# A minibinder for a bacterial DUF1854 domain-containing protein

Target sequence: MTYSPLPSPISASWYRSCEVASLHYESNAVIVDLVDDDGRKWRLRFTDIQACKVTAEECAVDIIDQLPQAAGIFVTEGSDWLKALGKGQIPFLDKSKHFVVPSYDEVVEVVAWNLEVELLDRVDELNDRRGTPADGVEVG

Starting binder sequence: MDDDTKTVEFEITSSSDPSPDLRLRRDPDDDWALVDMELVKLYDDDTGEFIYRIRLIYIPARDRRRRRR

Folding the sequences together gives this model.
């Protein structure tokens, strides 16, 4: 299984530099709002999904250590997870891709047919940040 | 012995999508920390309904390590 960076305008200076601001499941889609290194907010819309997995970063070391470079989004080749899903009652996985979104706190993985990446306006930028309680500043 | 993990699995049969709150939560007051959440969407051809299989994995909260850079 290998990871290939998906070309995108998302700015990532290191392997976990992006931040997941929100994650939603609605109407056969997984929507991830991601903040990049430049403070831009991106909406990742995964459609025609079959699975979604969120893992704390300290429990996803195997994935993080295998990423070939810094990028906001990766696609896998030879996914073991896709193969395991294909032994179940999930038809039409031949068209599915296993996407990986690394971030500071977690790794999001989505099995879906399609992904759209959209730059969001920054109208609610301060509100999103100010809504977070003091989450402990780490010197690191 | 380092199998101090708890796994909770369940299925929801629904004609609608599950709750949008899929993000891992930090629960500093709890003895257990959620570290993995998996959702798989299945379709039952016999009933015409969606089945959502959800698997949650917890570790003791005292075992959470500091973030890596």
């Amino acid at each position: 299984m290998t990871y290939s960076p998906l070309p995108s305008p998302i700015s990532a200076s290191w392997y976990r530099s992006c931040e997941v601001a929100s994650l939603h499941y609605e109407s056969n889609a997984v929507i991830v709002d991601l903040v990049d290194d430049d403070g831009r907010k991106w909406r990742l819309r995964f459609t025609d999904i079959q699975a979604c997995k969120v893992t704390a970063e300290e429990c996803a070391v195997d994935i993080i250590d295998q990423l070939p470079q810094a990028a906001g989004i990766f696609v896998t080749e030879g996914s073991d997870w896709l193969k395991a899903l294909g032994k179940g009652q999930i038809p039409f996985l031949d068209k599915s891709k296993h996407f990986v979104v690394p971030s500071y706190d977690e790794v999001v993985e989505v099995v879906a047919w399609n992904l759209e990446v959209e730059l969001l306006d920054r109208v609610d930028e301060l509100n999103d940040r100010r809504g977070t309680p003091a989450d402990g500043v780490e010197v690191g | 012995m380092d199998d101090d993990t708890k796994t909770v699995e369940f299925e929801i049969t629904s004609s609608s999508d599950p709750s949008p709150d899929l993000r891992l939560r930090r629960d500093p007051d709890d003895d257990w920390a959620l570290v993995d959440m998996e959702l798989v969407k299945l379709y039952d051809d016999d009933t015409g309904e969606f089945i959502y299989r959800i698997r949650l994995i917890y570790i003791p909260a005292r075992d959470r390590r500091r973030r890596r850079r």

The site centers on the target's Q50–A56 strand, which pairs with the binder's second strand through backbone hydrogen bonds. Around it lie the target's Y25, a hydrophobic patch at W81, L85 and I90, and the acidic E58 and D105. All structures and binding outcomes here are predictions from modeling, not measurements.

## The paired strand and its neighbors

In trial 1, M37R likely makes the binder tighter than the starting design. Like methionine, the arginine holds the target's V54 through its backbone. The gain may come from the nearby binder loop, where L22 now hydrogen-bonds to the target's L23 backbone and R23 meets the target's V20 and S22. M37R is carried forward.

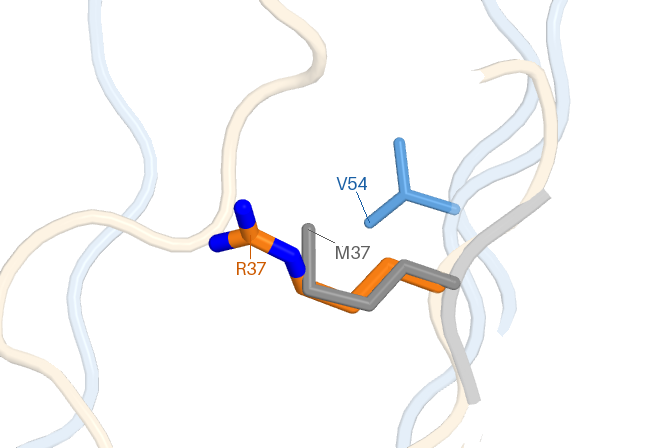
M37R beside the target's V54, with the old side chain gray, the new one orange and target residues blue. Each close-up shows one of several predicted models, with close polar atoms joined by dashes; the text goes by what most predictions agree on, which may be fewer bonds.

In trial 2, with D36N+V40I+K41R+Y52F, the predicted verdict is little change. The binder's N36 hydrogen-bonds to the target's V54 and T55. However, I40 loses the target's I90, R41 loses the bond to its I49 backbone, and F52 lacks the hydroxyl to bond with its Y25. Gains and losses may cancel, and the set is dropped.

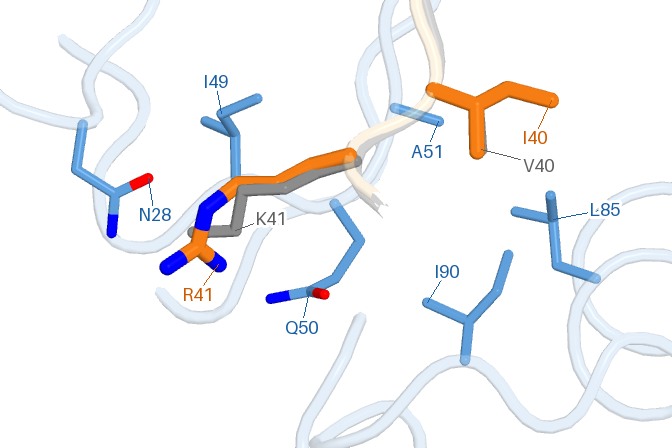
K41R and V40I with the target's N28, I49, Q50, A51, L85 and I90.

For K41L, in trial 3, modeled affinity falls far below that of the best design so far. The lysine hydrogen-bonds to the target's N28 and I49 backbone, which a leucine side chain cannot do. That may matter in this background, but the variant has no reliable placement to inspect. Lysine stays.

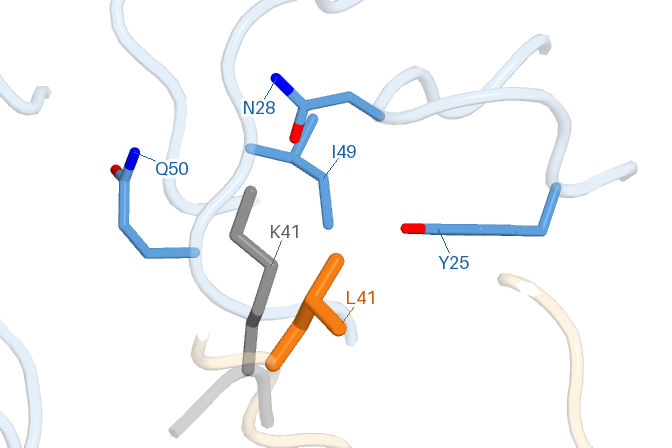
K41L laid onto the earlier design's pose, near the target's Y25, N28, I49 and Q50.

After P18L+D36S, in trial 4, predicted affinity is higher. Leucine rests on the target's Y25 as proline does, while the small serine only grazes the K53 and T55 that aspartate leans on. The binder's P20 gains a backbone hydrogen bond with the target's Y25, though its Y52 draws away from that ring. A better-seated loop may explain the gain, but neither replacement can be credited alone. Both are kept.

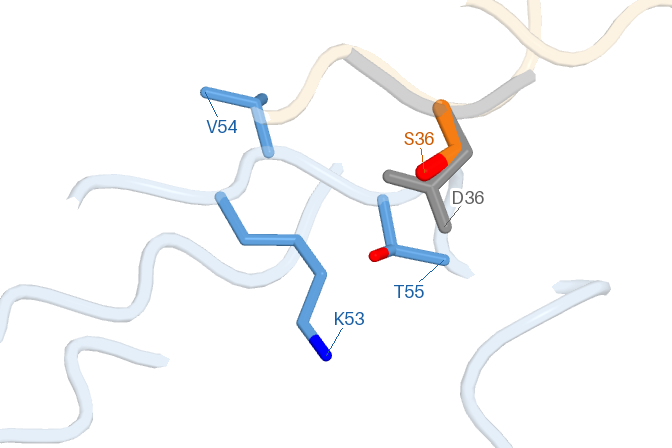
D36S with the target's K53, V54 and T55.

In trial 5, the computed effect of S19D+K41L+Y52F+R64A is improved binding. The binder's L41 trades lysine's side-chain hydrogen bonds for packing against the target's Y25 and I49, and F52 also settles on Y25. A64 gives up a salt bridge to the target's E58, but the binder's R26 forms one instead. D19 has no lasting contact.

K41L is so costly in trial 3 that context evidently matters: leucine may need neighbors such as L18 and F52 to complete a hydrophobic cluster. All four replacements join the best design so far.

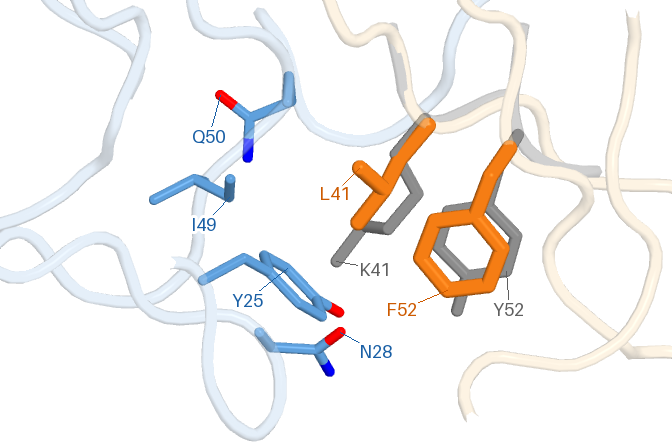
K41L and Y52F with the target's Y25, N28, I49 and Q50.

## The binder's loops

Predicted binding following P20E+A64R, in trial 6, turns out far weaker. The binder's R64 regains the bridge to the target's E58 while R26 loses it. E20 lacks proline's backbone bond to the target's Y25, and the binder's L22 leaves the target's C52. The pair is discarded.

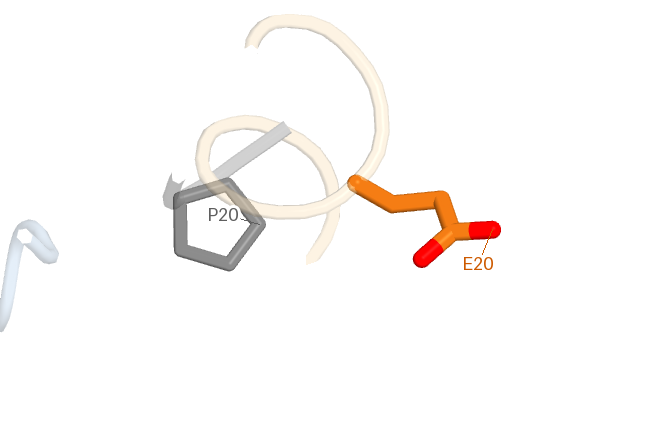
P20E, with the old binder laid onto the new pose and no target residue close enough to draw.

In trial 7, T13F+S16E likely makes the binder neither tighter nor looser. Neither loop position engages the target steadily before or after, so the added ring and charge seem to have no partner. They are not kept.

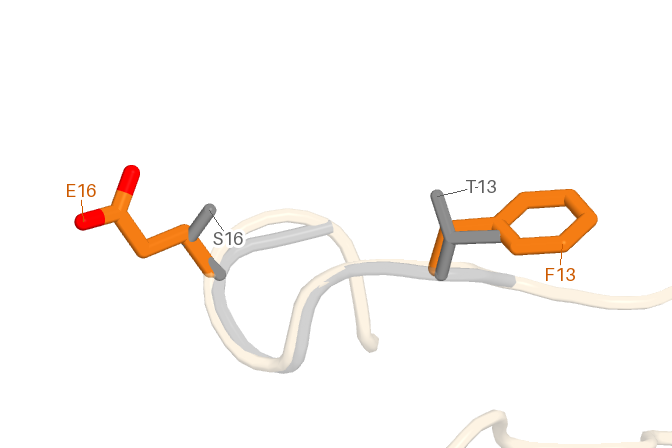
T13F and S16E, with no target residue close enough to draw.

If P20E is introduced alone, as in trial 8, the predicted verdict is severe impairment. This time the backbone bond to the target's Y25 survives, so its loss cannot be the general explanation. The binder's L22 again leaves the target's C52, and L41 leaves its I49, although new contacts form at its Q89 and P91. Proline restricts backbone motion and may hold the loop in a useful shape. It stays.

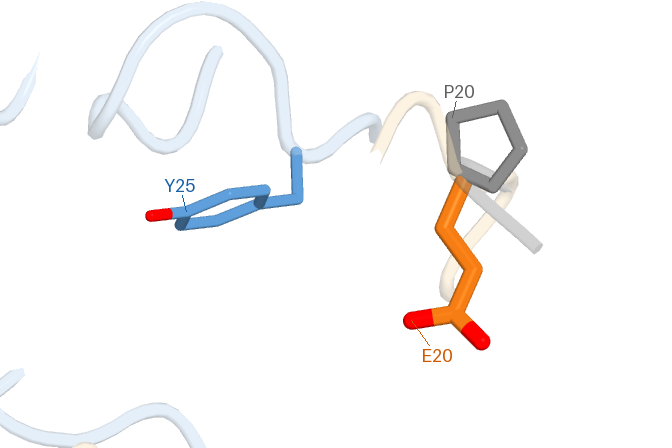
P20E beside the target's Y25.

## Where loop and strand meet the target

For R23K+R26Y+E38Q+R65Q, in trial 9, modeled affinity is greatly diminished. The binder's Q38 preserves glutamate's contacts with the target's K53 and W81. But K23 loses arginine's hold on the target's A21–L23 stretch, Y26 loses the bridge to its E58, and Q65 loses those to its E57 and D105. Removing positive charge opposite an acidic patch plausibly contributes. The set is rejected.

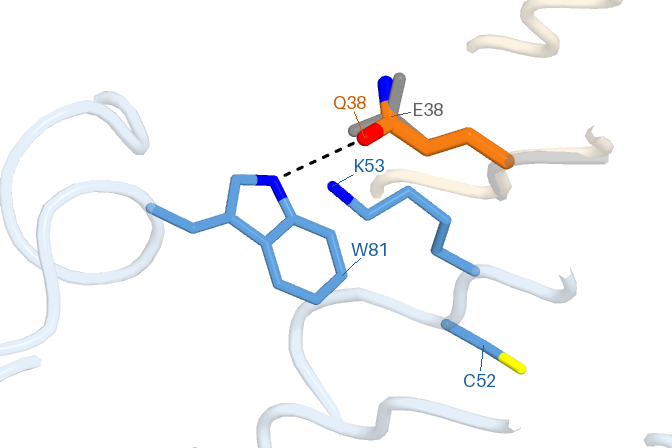
E38Q with the target's C52, K53 and W81.

After L22Q+L24Y+E38M+F50L, in trial 10, predicted affinity is much lower. The binder shifts, and positions 22 and 24 no longer cover the target's L23–Y25, C52 and V54–A56. Polar glutamine and bulky tyrosine may fit poorly where leucines lie. The binder's M38 also loses the hydrogen bond to the target's W81, and L50 misses its F92. Blame cannot be divided, and none is kept.

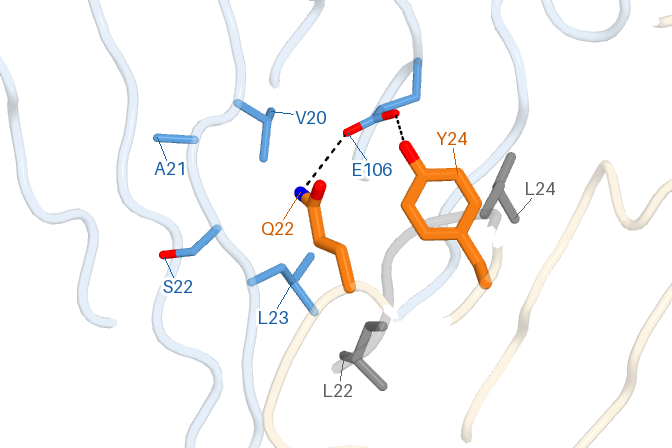
L22Q and L24Y, with the old binder laid onto the new pose, near the target's V20, A21, S22, L23 and E106.

In trial 11, the computed effect of L18I+E38S is reduced binding. Isoleucine still lies against the target's Y25. Serine keeps contact with the target's K53 but loses both the packing and the hydrogen bond at its W81, probably because it is too short. Hydrophobic contacts at the binder's L22, V40 and L41 also thin out. The pair is dropped.

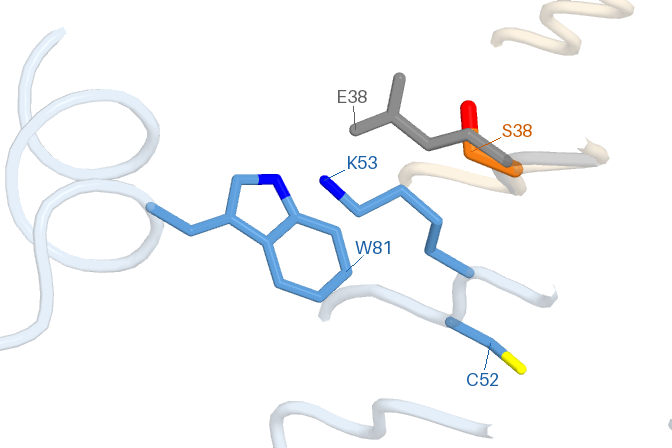
E38S with the target's C52, K53 and W81.

Predicted binding following R23Y+L41E, in trial 12, turns out far weaker. The binder adopts a different pose, with Y23 meeting the target's V54 and E106 instead of its A21–L23. E41 loses the packing on the target's Y25 and I49 and the backbone bond to its Q50. A carboxylate probably suits that hydrophobic spot badly, though either replacement could drive the move. Neither is kept.

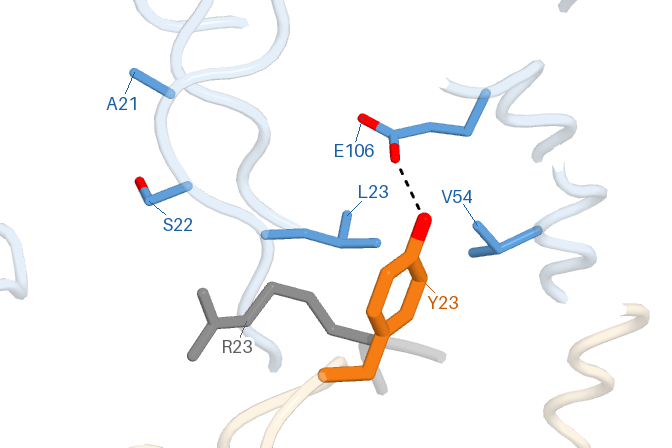
R23Y with the target's A21, S22, L23, V54 and E106.

## Along the binder's sheet

In trial 13, S36N+V40I likely leaves binding about as tight as in the best design so far. Asparagine hydrogen-bonds to the target's V54 and T55, and isoleucine covers its L85 and I90 as valine does. As in trial 2, these extra bonds bring no net gain, perhaps because they only replace bonds to water. The pair is not adopted.

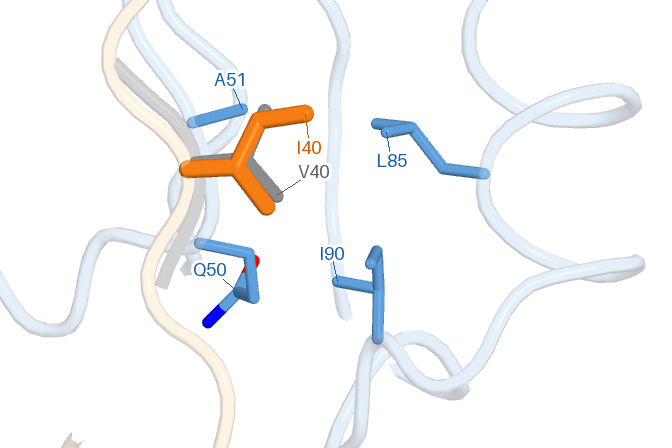
V40I with the target's Q50, A51, L85 and I90.

With R55T, in trial 14, the predicted verdict is essentially no change. This position on the binder's third strand has no persistent target contact with either side chain, which probably explains the tolerance. Arginine stays.

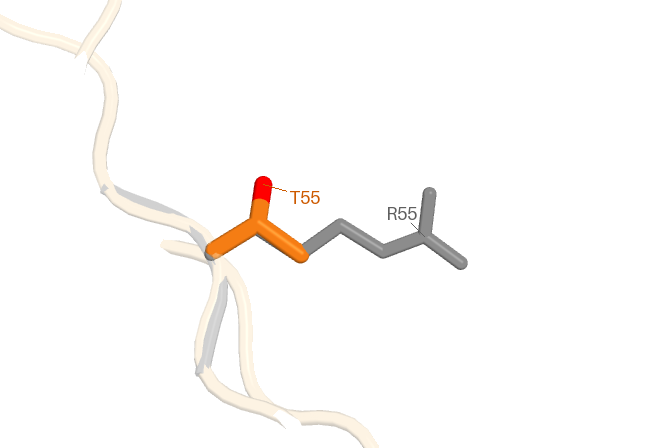
R55T, with no target residue close enough to draw.

For R37V+F50V, in trial 15, modeled affinity is roughly retained. The binder's V37 keeps the backbone bond to the target's V54, so arginine appears dispensable here despite trial 1. V50 loses the target's F92 and the binder's L22 loses the target's Y25 and C52, without evident cost. The pair is not carried forward.

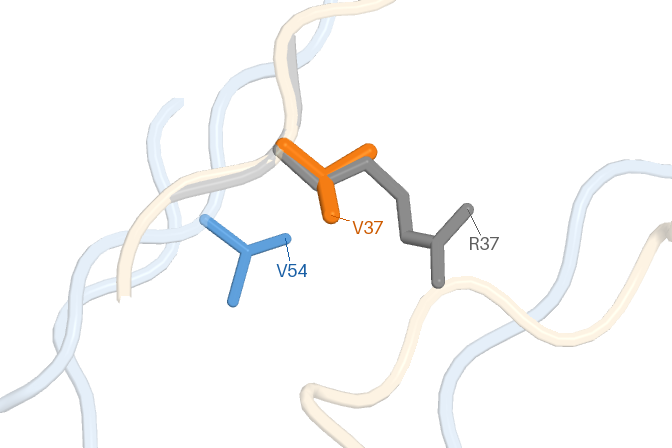
R37V beside the target's V54.

After L24Y+L39K+L42Q+Y43Q, in trial 16, predicted affinity is far lower. The original residues pack against the target's V54–A56, Y25, I90 and P91, respectively. Three become polar or charged and one grows bulkier, which may undo the hydrophobic face. No trustworthy pose emerges to test this, and the set is discarded.

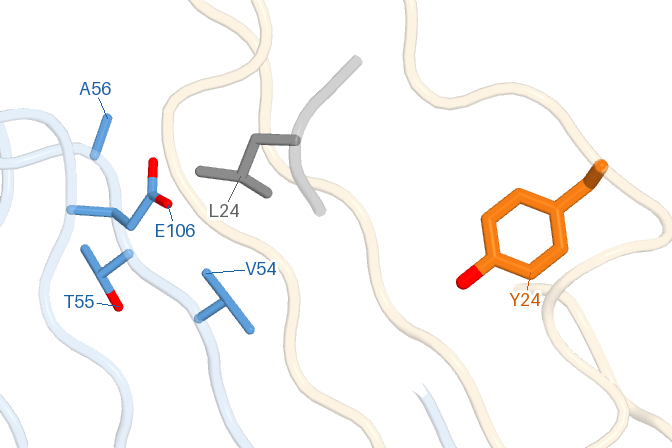
L24Y laid onto the earlier design's pose, near the target's V54, T55, A56 and E106.

In trial 17, the computed effect of V35L+R37I+L39M+V40S is sharply reduced binding. The original residues pair with the target's A56, V54 and C52 and cover its L85 and I90. Serine offers that patch little nonpolar surface, and replacing both valines may weaken the strand. The binder cannot be placed with confidence, so the cause remains uncertain. The set is rejected.

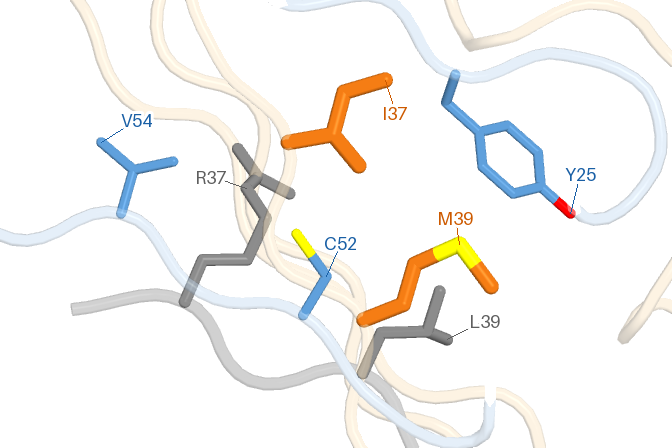
L39M and R37I with the target's Y25, C52 and V54.

## What this target wants

The best design overall comes from trial 5 and carries P18L+S19D+D36S+M37R+K41L+Y52F+R64A. It is predicted to bind far better than the starting design, with a confidently modeled interface.

Final binder sequence: MDDDTKTVEFEITSSSDLDPDLRLRRDPDDDWALVSRELVLLYDDDTGEFIFRIRLIYIPARDARRRRR

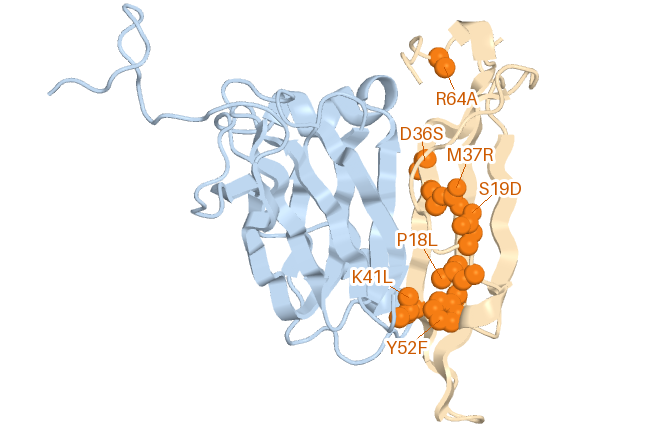
The final complex, with the target pale blue, the binder pale orange and side chains that differ from the start as orange spheres.

The predictions favor a binder strand whose positions 35, 37, 39 and 41 pair with the target's A56, V54, C52 and Q50. They favor nonpolar side chains around the target's Y25, supplied by the binder's L18, L22, L39, L41 and F52, although L41 is favorable only in the right company. The binder's L24 covers the target's V54–A56, and valine or isoleucine at 40 suits the target's L85 and I90.

The favored loop keeps P20, the most clearly isolated preference, along with R23. Binder position 38 seems to need a long polar side chain that reaches the target's W81, and arginines at 26 and 65 complement the target's acidic patch.

The predictions disfavor glutamate at binder position 20, and combinations that make the hydrophobic face polar, put tyrosine at 24 or strip away those arginines. Changes at binder positions 13, 16 and 55, and extra hydrogen bonds from 36, show no predicted benefit.